# Minibinder variants against a PilT domain-containing protein

The target was a PilT domain-containing protein from the TACK group.

Target sequence: MRLIDTSVLIEDVKKGVYEEGAISSITLIEVLRGIAPEKRVMVKELLEKSYELKSLDNEAILKYCELYDALKEKENLIRDADLLIASVAIAKNLELMTKDKDFERQKDLGLKLKLEK

Starting binder: SARIYAFLLLLLILFNDEFSAEKFEEFVESIIEEVGGVSEDELVEALEEVFIENDGGDDLSYDELFEEVAEYLRNQ

The two are predicted to dock like this:
């Protein structure tokens, strides 16, 4: 099972393509903040029924700090949302499906990556 | 399956102001009456194919979606 990042999920929804997988709570937040307030509860429920939700747990929190330190040392930091998503993927030992090449920076740090066009 | 069914309802709610959960239930009932004994899996397949063919269904009205789905199912 793969972790589907925000970029892939948004494109799949726009194209009407269903890919079975997991989404992080960070991706859920990123999607919902772009949704009209009156639709958020229903859209959240449908996303949770369509995909397996992976929460930011204790292991992912600590992994985030490890990734942050490693990338900061190399002056190679990425957006916090992306770093949190990568942390969930590594902590859950899931391959991350994304269109964002910035995630390649974490491959040497344990991120399994499926880069989409 | 239940996951794909939820995803298709999500698409309709996001992209078609004519659809609510109630409207989707009515749509399903109307398809069954038009085409006959259609399983949930067959309906899900038909909706998926119609969305793929129409690049997500953004420009499809309720009636256009109905006709596309019914036509797909008749040809099965």
């Amino acid at each position: 099972m793969r972790l589907i990042d925000t970029s892939v999920l948004i494109e799949d929804v726009k194209k009407g393509v269903y890919e079975e997988g997991a989404i992080s709570s960070i991706t859920l937040i990123e999607v919902l903040r772009g949704i009209a307030p009156e639709k958020r509860v229903m859209v959240k429920e449908l996303l949770e029924k369509s995909y397996e939700l992976k929460s930011l747990d204790n292991e992912a929190i600590l992994k985030y700090c490890e990734l942050y330190d490693a990338l900061k040392e190399k002056e190679n930091l990425i957006r916090d949302a992306d770093l949190l998503i990568a942390s969930v993927a590594i902590a859950k030992n899931l391959e991350l499906m994304t269109k964002d090449k910035d995630f390649e920076r974490q491959k040497d740090l344990g991120l399994k990556l499926k880069l989409e066009k | 399956s239940a996951r794909i069914y939820a995803f298709l309802l999500l698409l309709l709610i996001l992209f078609n102001d004519e659809f609510s959960a109630e409207k989707f239930e009515e749509f399903v009932e109307s398809i069954i009456e038009e085409v006959g004994g259609v399983s949930e899996d067959e309906l899900v397949e038909a909706l998926e194919e119609v969305f793929i063919e129409n690049d997500g269904g953004d420009d499809l009205s309720y009636d256009e979606l109905f006709e596309e789905v019914a036509e797909y199912l008749r040809n099965q």

All structures and binding outcomes here were predicted by computation, and none came from an assay.

## His3 and Phe11

Histidine in place of Arg3 and phenylalanine in place of Leu11, both in the binder's first helix, were predicted to impair binding. Arg3 had lain against target Tyr18 and Ser50 and hydrogen-bonded to the Tyr51 backbone, a reach that histidine may lack. Leu11 had touched target Val13 and Gly16. The variant could not be placed reliably, and the starting binder remained the working design.

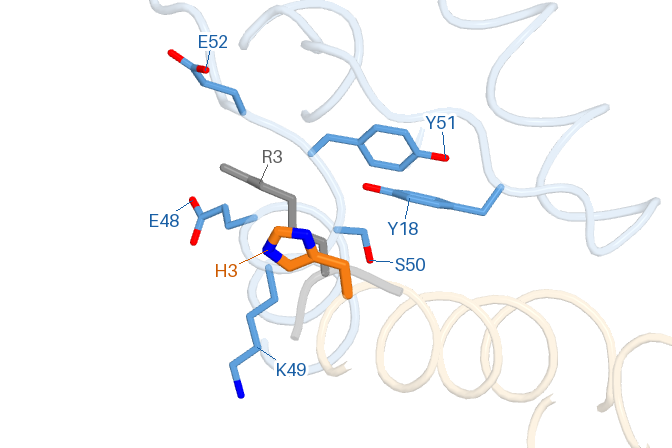
Histidine in place of Arg3 near target Tyr18, Ser50 and Tyr51, with the old side chain gray, the new one orange and target residues blue. Here and below, any dashes link polar atoms that lie close in one sampled model; a bond that most other predictions lack is treated as absent in the text.

## Ala10 and Pro17

With alanine in place of Leu10 and proline in place of Asp17, the binder underperformed in silico. Leu10 had rested on the target's hydrophobic Val43, Leu46 and Leu47, while Asp17, in a loop, formed a salt bridge with target Lys39. Nonpolar surface and a charge were removed together, and no dependable pose showed which mattered.

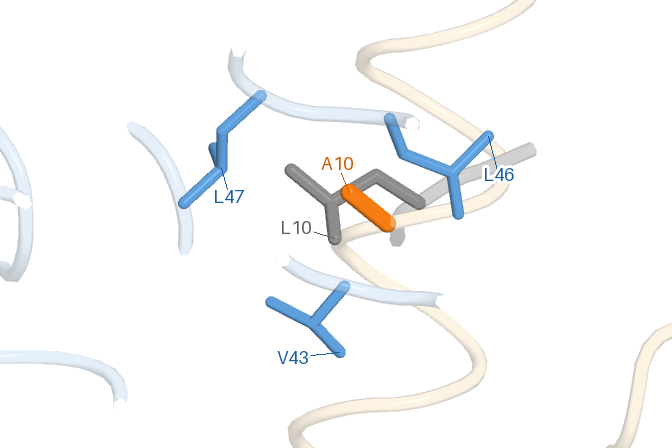
Alanine in place of Leu10, with target Val43, Leu46 and Leu47.

## Met7 and Thr13

Methionine in place of Phe7 and threonine in place of Ile13 reduced predicted binding. Phe7 had nestled among target Val13, Gly16, Val17, Tyr18 and Tyr51, and Ile13 had met target Lys39 and Met42. A flexible chain may fill a ring's site poorly, although the variant's placement was too uncertain to confirm this.

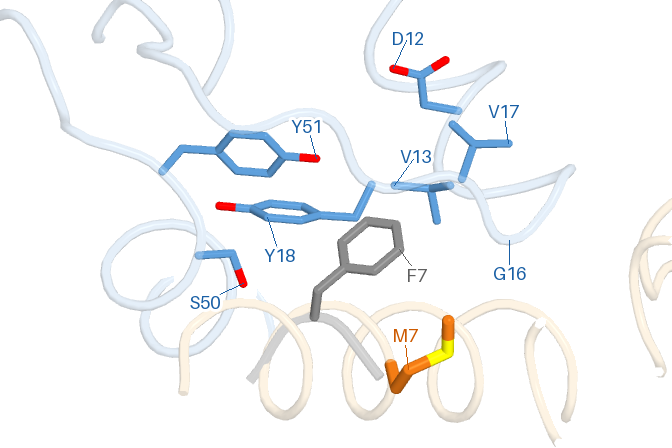
Methionine in place of Phe7, with target Val13, Tyr18 and Tyr51.

## Lys3 and Tyr7

Lysine in place of Arg3, together with tyrosine in place of Phe7, was expected to hurt. Both mutations were conservative, yet no convincing complex emerged. Lysine offers fewer hydrogen-bond donors than arginine, and tyrosine's hydroxyl would need room and a partner in the site Phe7 had occupied. Either could have contributed.

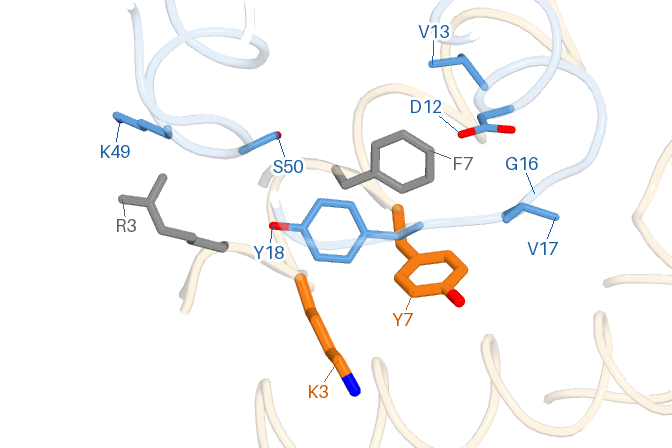
Lysine in place of Arg3 and tyrosine in place of Phe7, near target Val13, Tyr18 and Ser50.

## Leu6 and Val10

A variant with leucine in place of Ala6 and valine in place of Leu10 underperformed in silico. Leucine added bulk where alanine had sat against target Lys49. Valine, shorter and less suited to helices, replaced a side chain that had reached target Val43, Leu46 and Leu47. Without a trustworthy pose, the cause stayed open.

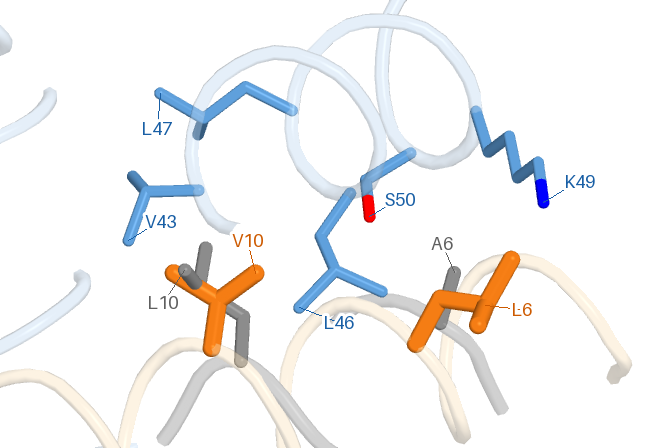
Leucine in place of Ala6 and valine in place of Leu10, beside target Val43, Leu46 and Lys49.

## Lys11 and Asn58

Lysine in place of Leu11 and asparagine in place of Asp58 were predicted to improve binding greatly. Lys11 preserved the packing against target Val13 and Gly16 and added a hydrogen bond to the backbone of target Lys14. Asn58, in a binder loop, bonded to that backbone too, whereas aspartate had made no lasting contact.

Lysine's hydrocarbon stem and polar tip plausibly suited a nonpolar patch bordered by exposed backbone, though neither mutation was tested alone. Binder Phe7 and Leu10 gained contacts, while Arg3 and Ile13 lost some. This became the working design.

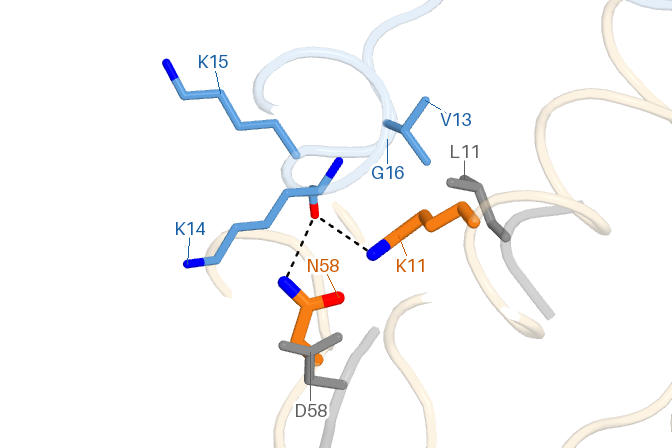
Lysine in place of Leu11 and asparagine in place of Asp58, with target Val13 through Gly16.

## Tyr15 and Lys52

With tyrosine in place of Phe15 and lysine in place of Ile52, the variant outperformed the working design in silico. Tyr15 lay against target Val13 and Lys14 as phenylalanine had, and position 52, in the third helix, made no persistent target contact before or after. The contacts did not explain the gain. Both mutations were carried forward.

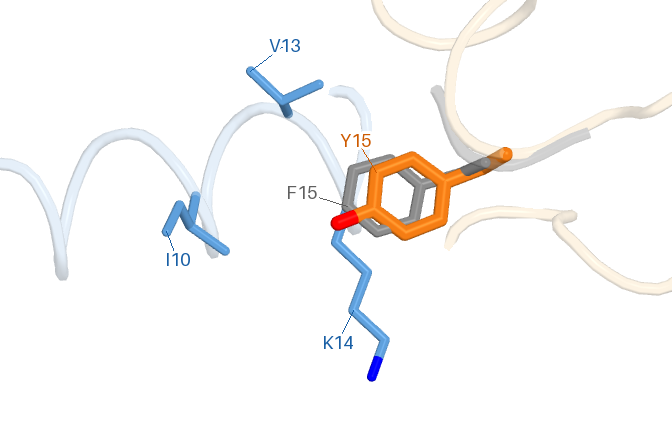
Tyrosine in place of Phe15, near target Ile10, Val13 and Lys14.

## Lys3 and Met48

Lysine in place of Arg3 and methionine in place of Glu48 sharply reduced predicted binding. Lys3 stayed on target Tyr18 and formed a salt bridge with Glu20, but no longer packed against Ser50. Met48 gave up glutamate's glancing contact with target Gly16 and Tyr18, and binder Asn58 lost its hydrogen bond. The new charge pair apparently could not offset the losses.

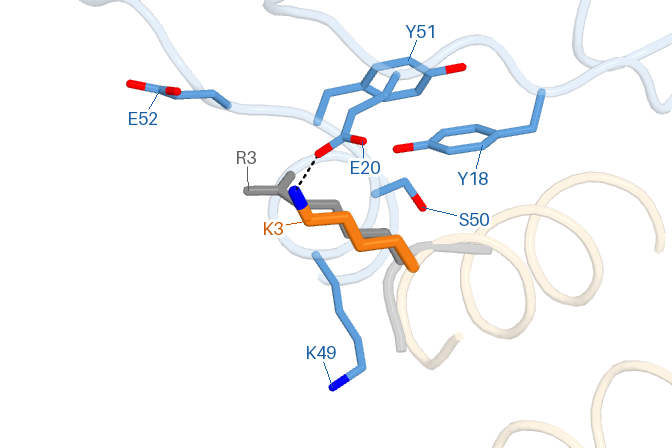
Lysine in place of Arg3, with target Tyr18, Glu20 and Ser50.

## Ala10 and Leu51

Alanine in place of Leu10 and leucine in place of Phe51 left predicted binding essentially unchanged. Ala10 reached only target Leu46, and Leu51 grazed target Lys15 where phenylalanine had covered Gly16. New contacts may have compensated, including binder Ala6 on target Leu46 and a hydrogen bond from binder Glu48 to the target Tyr18 backbone. Neither mutation was retained.

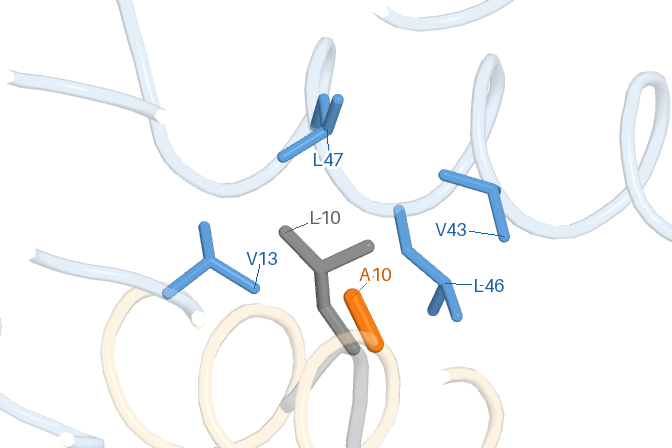
Alanine in place of Leu10, beside target Val13, Val43, Leu46 and Leu47.

## Trp56 and Gln58

Two loop mutations, tryptophan in place of Gly56 and glutamine in place of Asn58, were expected to hurt considerably. Gly56 had skimmed target Lys14 and Lys15, and Asn58 had bonded to the Lys14 backbone. Neither replacement held a contact. The loop may have needed glycine's flexibility, asparagine's shorter reach, or both.

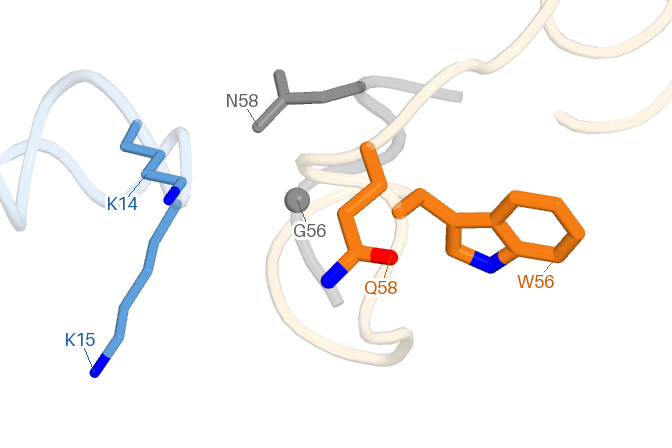
Tryptophan in place of Gly56 and glutamine in place of Asn58, with target Lys14 and Lys15.

## His9 and Ala68

Histidine in place of Leu9 and alanine in place of Glu68 were predicted to impair binding. His9 still met target Leu46, but a polar ring may be a poorer partner for that aliphatic side chain. Position 68, in the fourth helix, did not engage the target in either form, though an indirect effect remained possible.

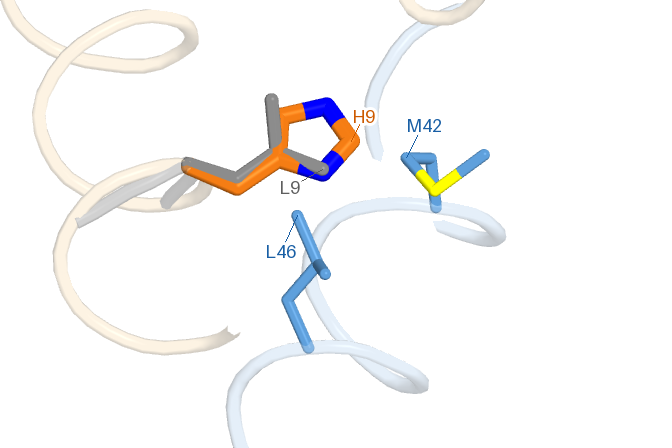
Histidine in place of Leu9, near target Met42 and Leu46.

## Tyr10 and Arg11

The variant carrying tyrosine in place of Leu10 and arginine in place of Lys11 underperformed markedly in silico. Both residues kept their predecessors' partners, and Arg11 added a hydrogen bond to the target Val13 backbone. However, binder Phe7, Leu14 and Asn58 lost contacts with target Asp12, Val43 and Lys14, respectively. The larger side chains may have pushed neighbouring parts of the interface apart.

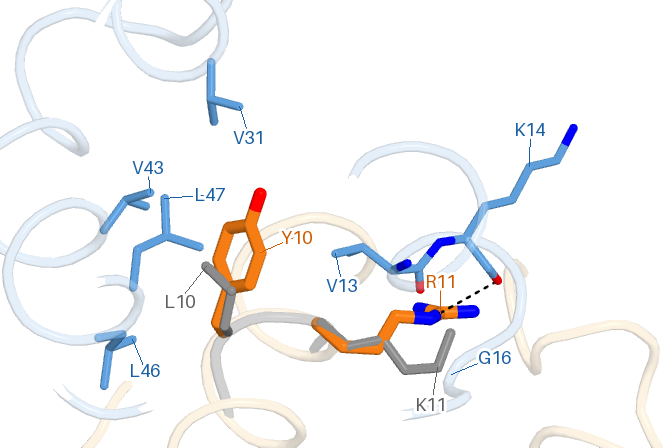
Tyrosine in place of Leu10 and arginine in place of Lys11, with target Val13, Lys14, Val43 and Leu46.

## Lys7 and Ser21

With lysine in place of Phe7 and serine in place of Ala21, predicted binding was greatly reduced. Lys7 still touched target Tyr18 and Tyr51 and bonded to the Glu19 backbone, but abandoned Asp12, Val13, Gly16 and Val17. Ser21, in the second helix, made firmer contact with target Met42. Loss of the ring's broad packing seemed the likelier cause.

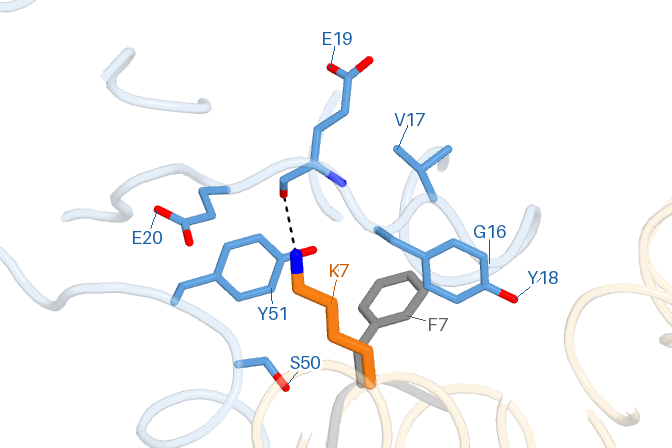
Lysine in place of Phe7, near target Tyr18, Glu19 and Tyr51.

## Tyr14 and Tyr58

Tyrosine in place of both Leu14 and Asn58 was predicted to impair binding severely. Binder Leu14 had touched target Val43, whereas Tyr14 lay against Val13, Val31 and Ile35. Tyr58 leaned on target Lys14 without the backbone hydrogen bond. That loss or the added bulk may have outweighed gains elsewhere, including a salt bridge from binder Asp17 to target Lys39.

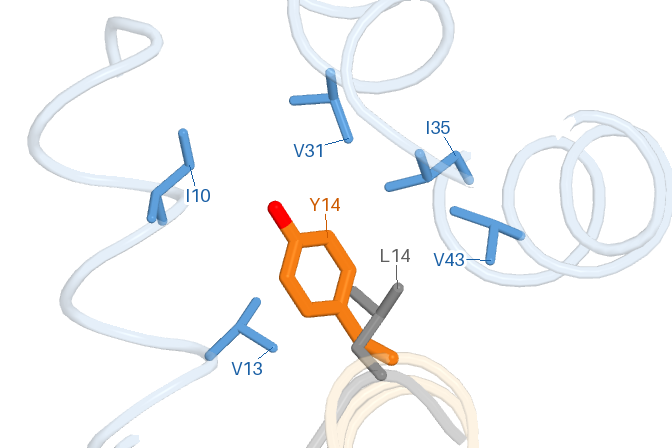
Tyrosine in place of Leu14, with target Val13, Val31, Ile35 and Val43.

## Met10 and Ala43

Methionine in place of Leu10 and alanine in place of Leu43 were expected to help. Met10 kept target Val43, Leu46 and Leu47 but released Val13, while binder position 43 had no sustained target contact either way. Binder Leu8 now reached target Gly16, Lys52 reached target Val17, and Glu48 bonded to the target Tyr18 backbone. A pliable methionine or a smaller residue in the third helix may have let the binder settle differently. The variant became the working design.

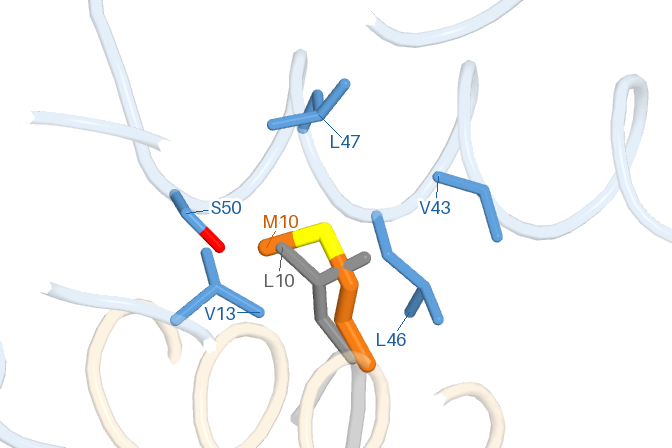
Methionine in place of Leu10, beside target Val43, Leu46 and Leu47.

## Ser10 and Leu11

Serine in place of Met10 and leucine in place of Lys11 strongly reduced predicted binding. Serine offered little to the hydrophobic patch that methionine had covered, and leucine's side chain could not reproduce the hydrogen bond to target Lys14. These explanations were tentative, as no reliable bound arrangement was found.

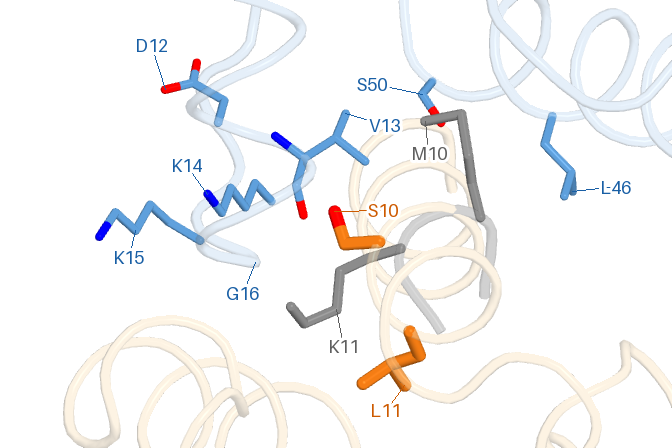
Serine in place of Met10 and leucine in place of Lys11, laid onto the working design's pose near target Val13, Lys14 and Leu46.

## Leu10 and Arg52

With leucine in place of Met10 and arginine in place of Lys52, the binder performed about equally in silico. Leu10 regained target Val13 and Arg52 stayed on target Val17, while binder Leu8 and Leu14 lost target Gly16 and Ile35, respectively. This cautioned against crediting methionine alone for the earlier gain. The working design kept Met10 and Lys52.

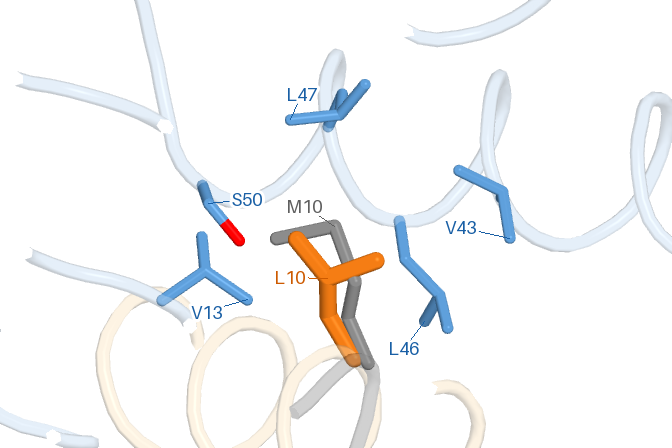
Leucine in place of Met10, with target Val13, Val43, Leu46 and Leu47.

## Asp11 and Tyr52

Aspartate in place of Lys11 and tyrosine in place of Lys52 were expected to hurt substantially. Aspartate lacked both the stem that had lain on target Val13 and Gly16 and the donor that had reached the Lys14 backbone. Tyrosine added bulk where Lys52 had met target Val17. The pose was uncertain, and the two effects could not be separated.

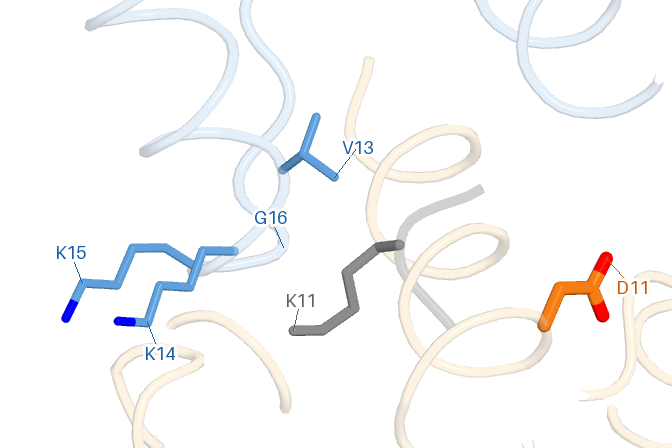
Aspartate in place of Lys11, superimposed on the working design's pose beside target Val13 through Gly16.

## His7 and Tyr13

Histidine in place of Phe7 and tyrosine in place of Ile13 reduced predicted binding. His7 kept much of the ring packing and hydrogen-bonded to target Tyr51 and the backbones of Asp12 and Val17. Tyr13 exchanged a backbone hydrogen bond to target Lys39 for packing on Lys39, Met42 and Val43, and binder Asn58 lost its bond. The new interactions may not have repaid those losses and the cost of burying a polar ring.

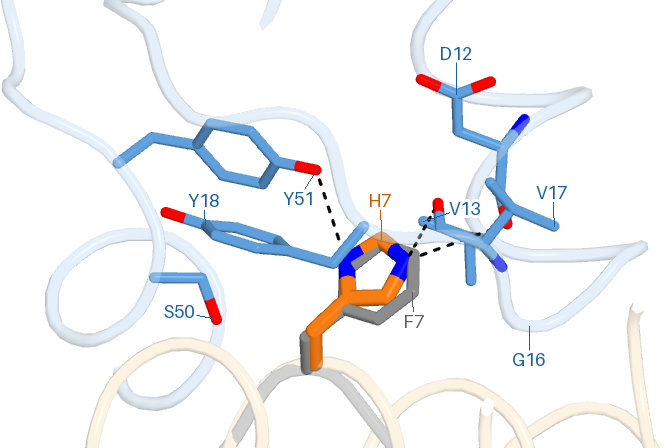
Histidine in place of Phe7, with target Asp12, Val17, Tyr18 and Tyr51.

## The resulting design and the target's preferences

The best design carried Met10, Lys11, Tyr15, Ala43, Lys52 and Asn58. It far outperformed the starting binder in silico, and its interface was modelled with confidence.

Final binder: SARIYAFLLMKLILYNDEFSAEKFEEFVESIIEEVGGVSEDEAVEALEEVFKENDGGNDLSYDELFEEVAEYLRNQ

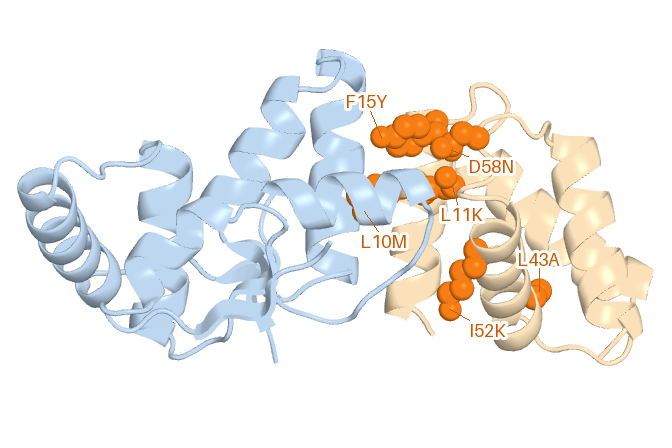
The whole final complex, with the target pale blue, the binder pale orange and side chains that differ from the start as orange spheres.

The predictions favored an interface carried by the binder's first helix. Phenylalanine at position 7 spanned target Val13, Gly16, Val17, Tyr18 and Tyr51, and every variant that replaced it fared worse, always alongside a second mutation. Nonpolar side chains at 9, 10 and 14 covered target Ile35, Val43, Leu46 and Leu47. Position 10 accepted methionine or leucine, and in one pairing alanine. On the flanks, Arg3 lay on target Tyr18 and paired with Glu20, while an aromatic ring at 15 covered target Val13 and Lys14.

The predictions also favored hydrogen bonds to the target's backbone. Lys11 and Asn58 both bonded to target Lys14 and together brought the largest gain. Binder Glu48 added a bond to the target Tyr18 backbone, and Asp55 a salt bridge to target Lys15.

As far as paired mutations could show, the changes to avoid were polar residues at 7 or 9, leucine or aspartate at 11, tyrosine at 10, 13 or 14, and larger side chains at 56 and 58. Every variant seen to lose the Asn58 hydrogen bond had reduced predicted binding, even when it gained contacts elsewhere.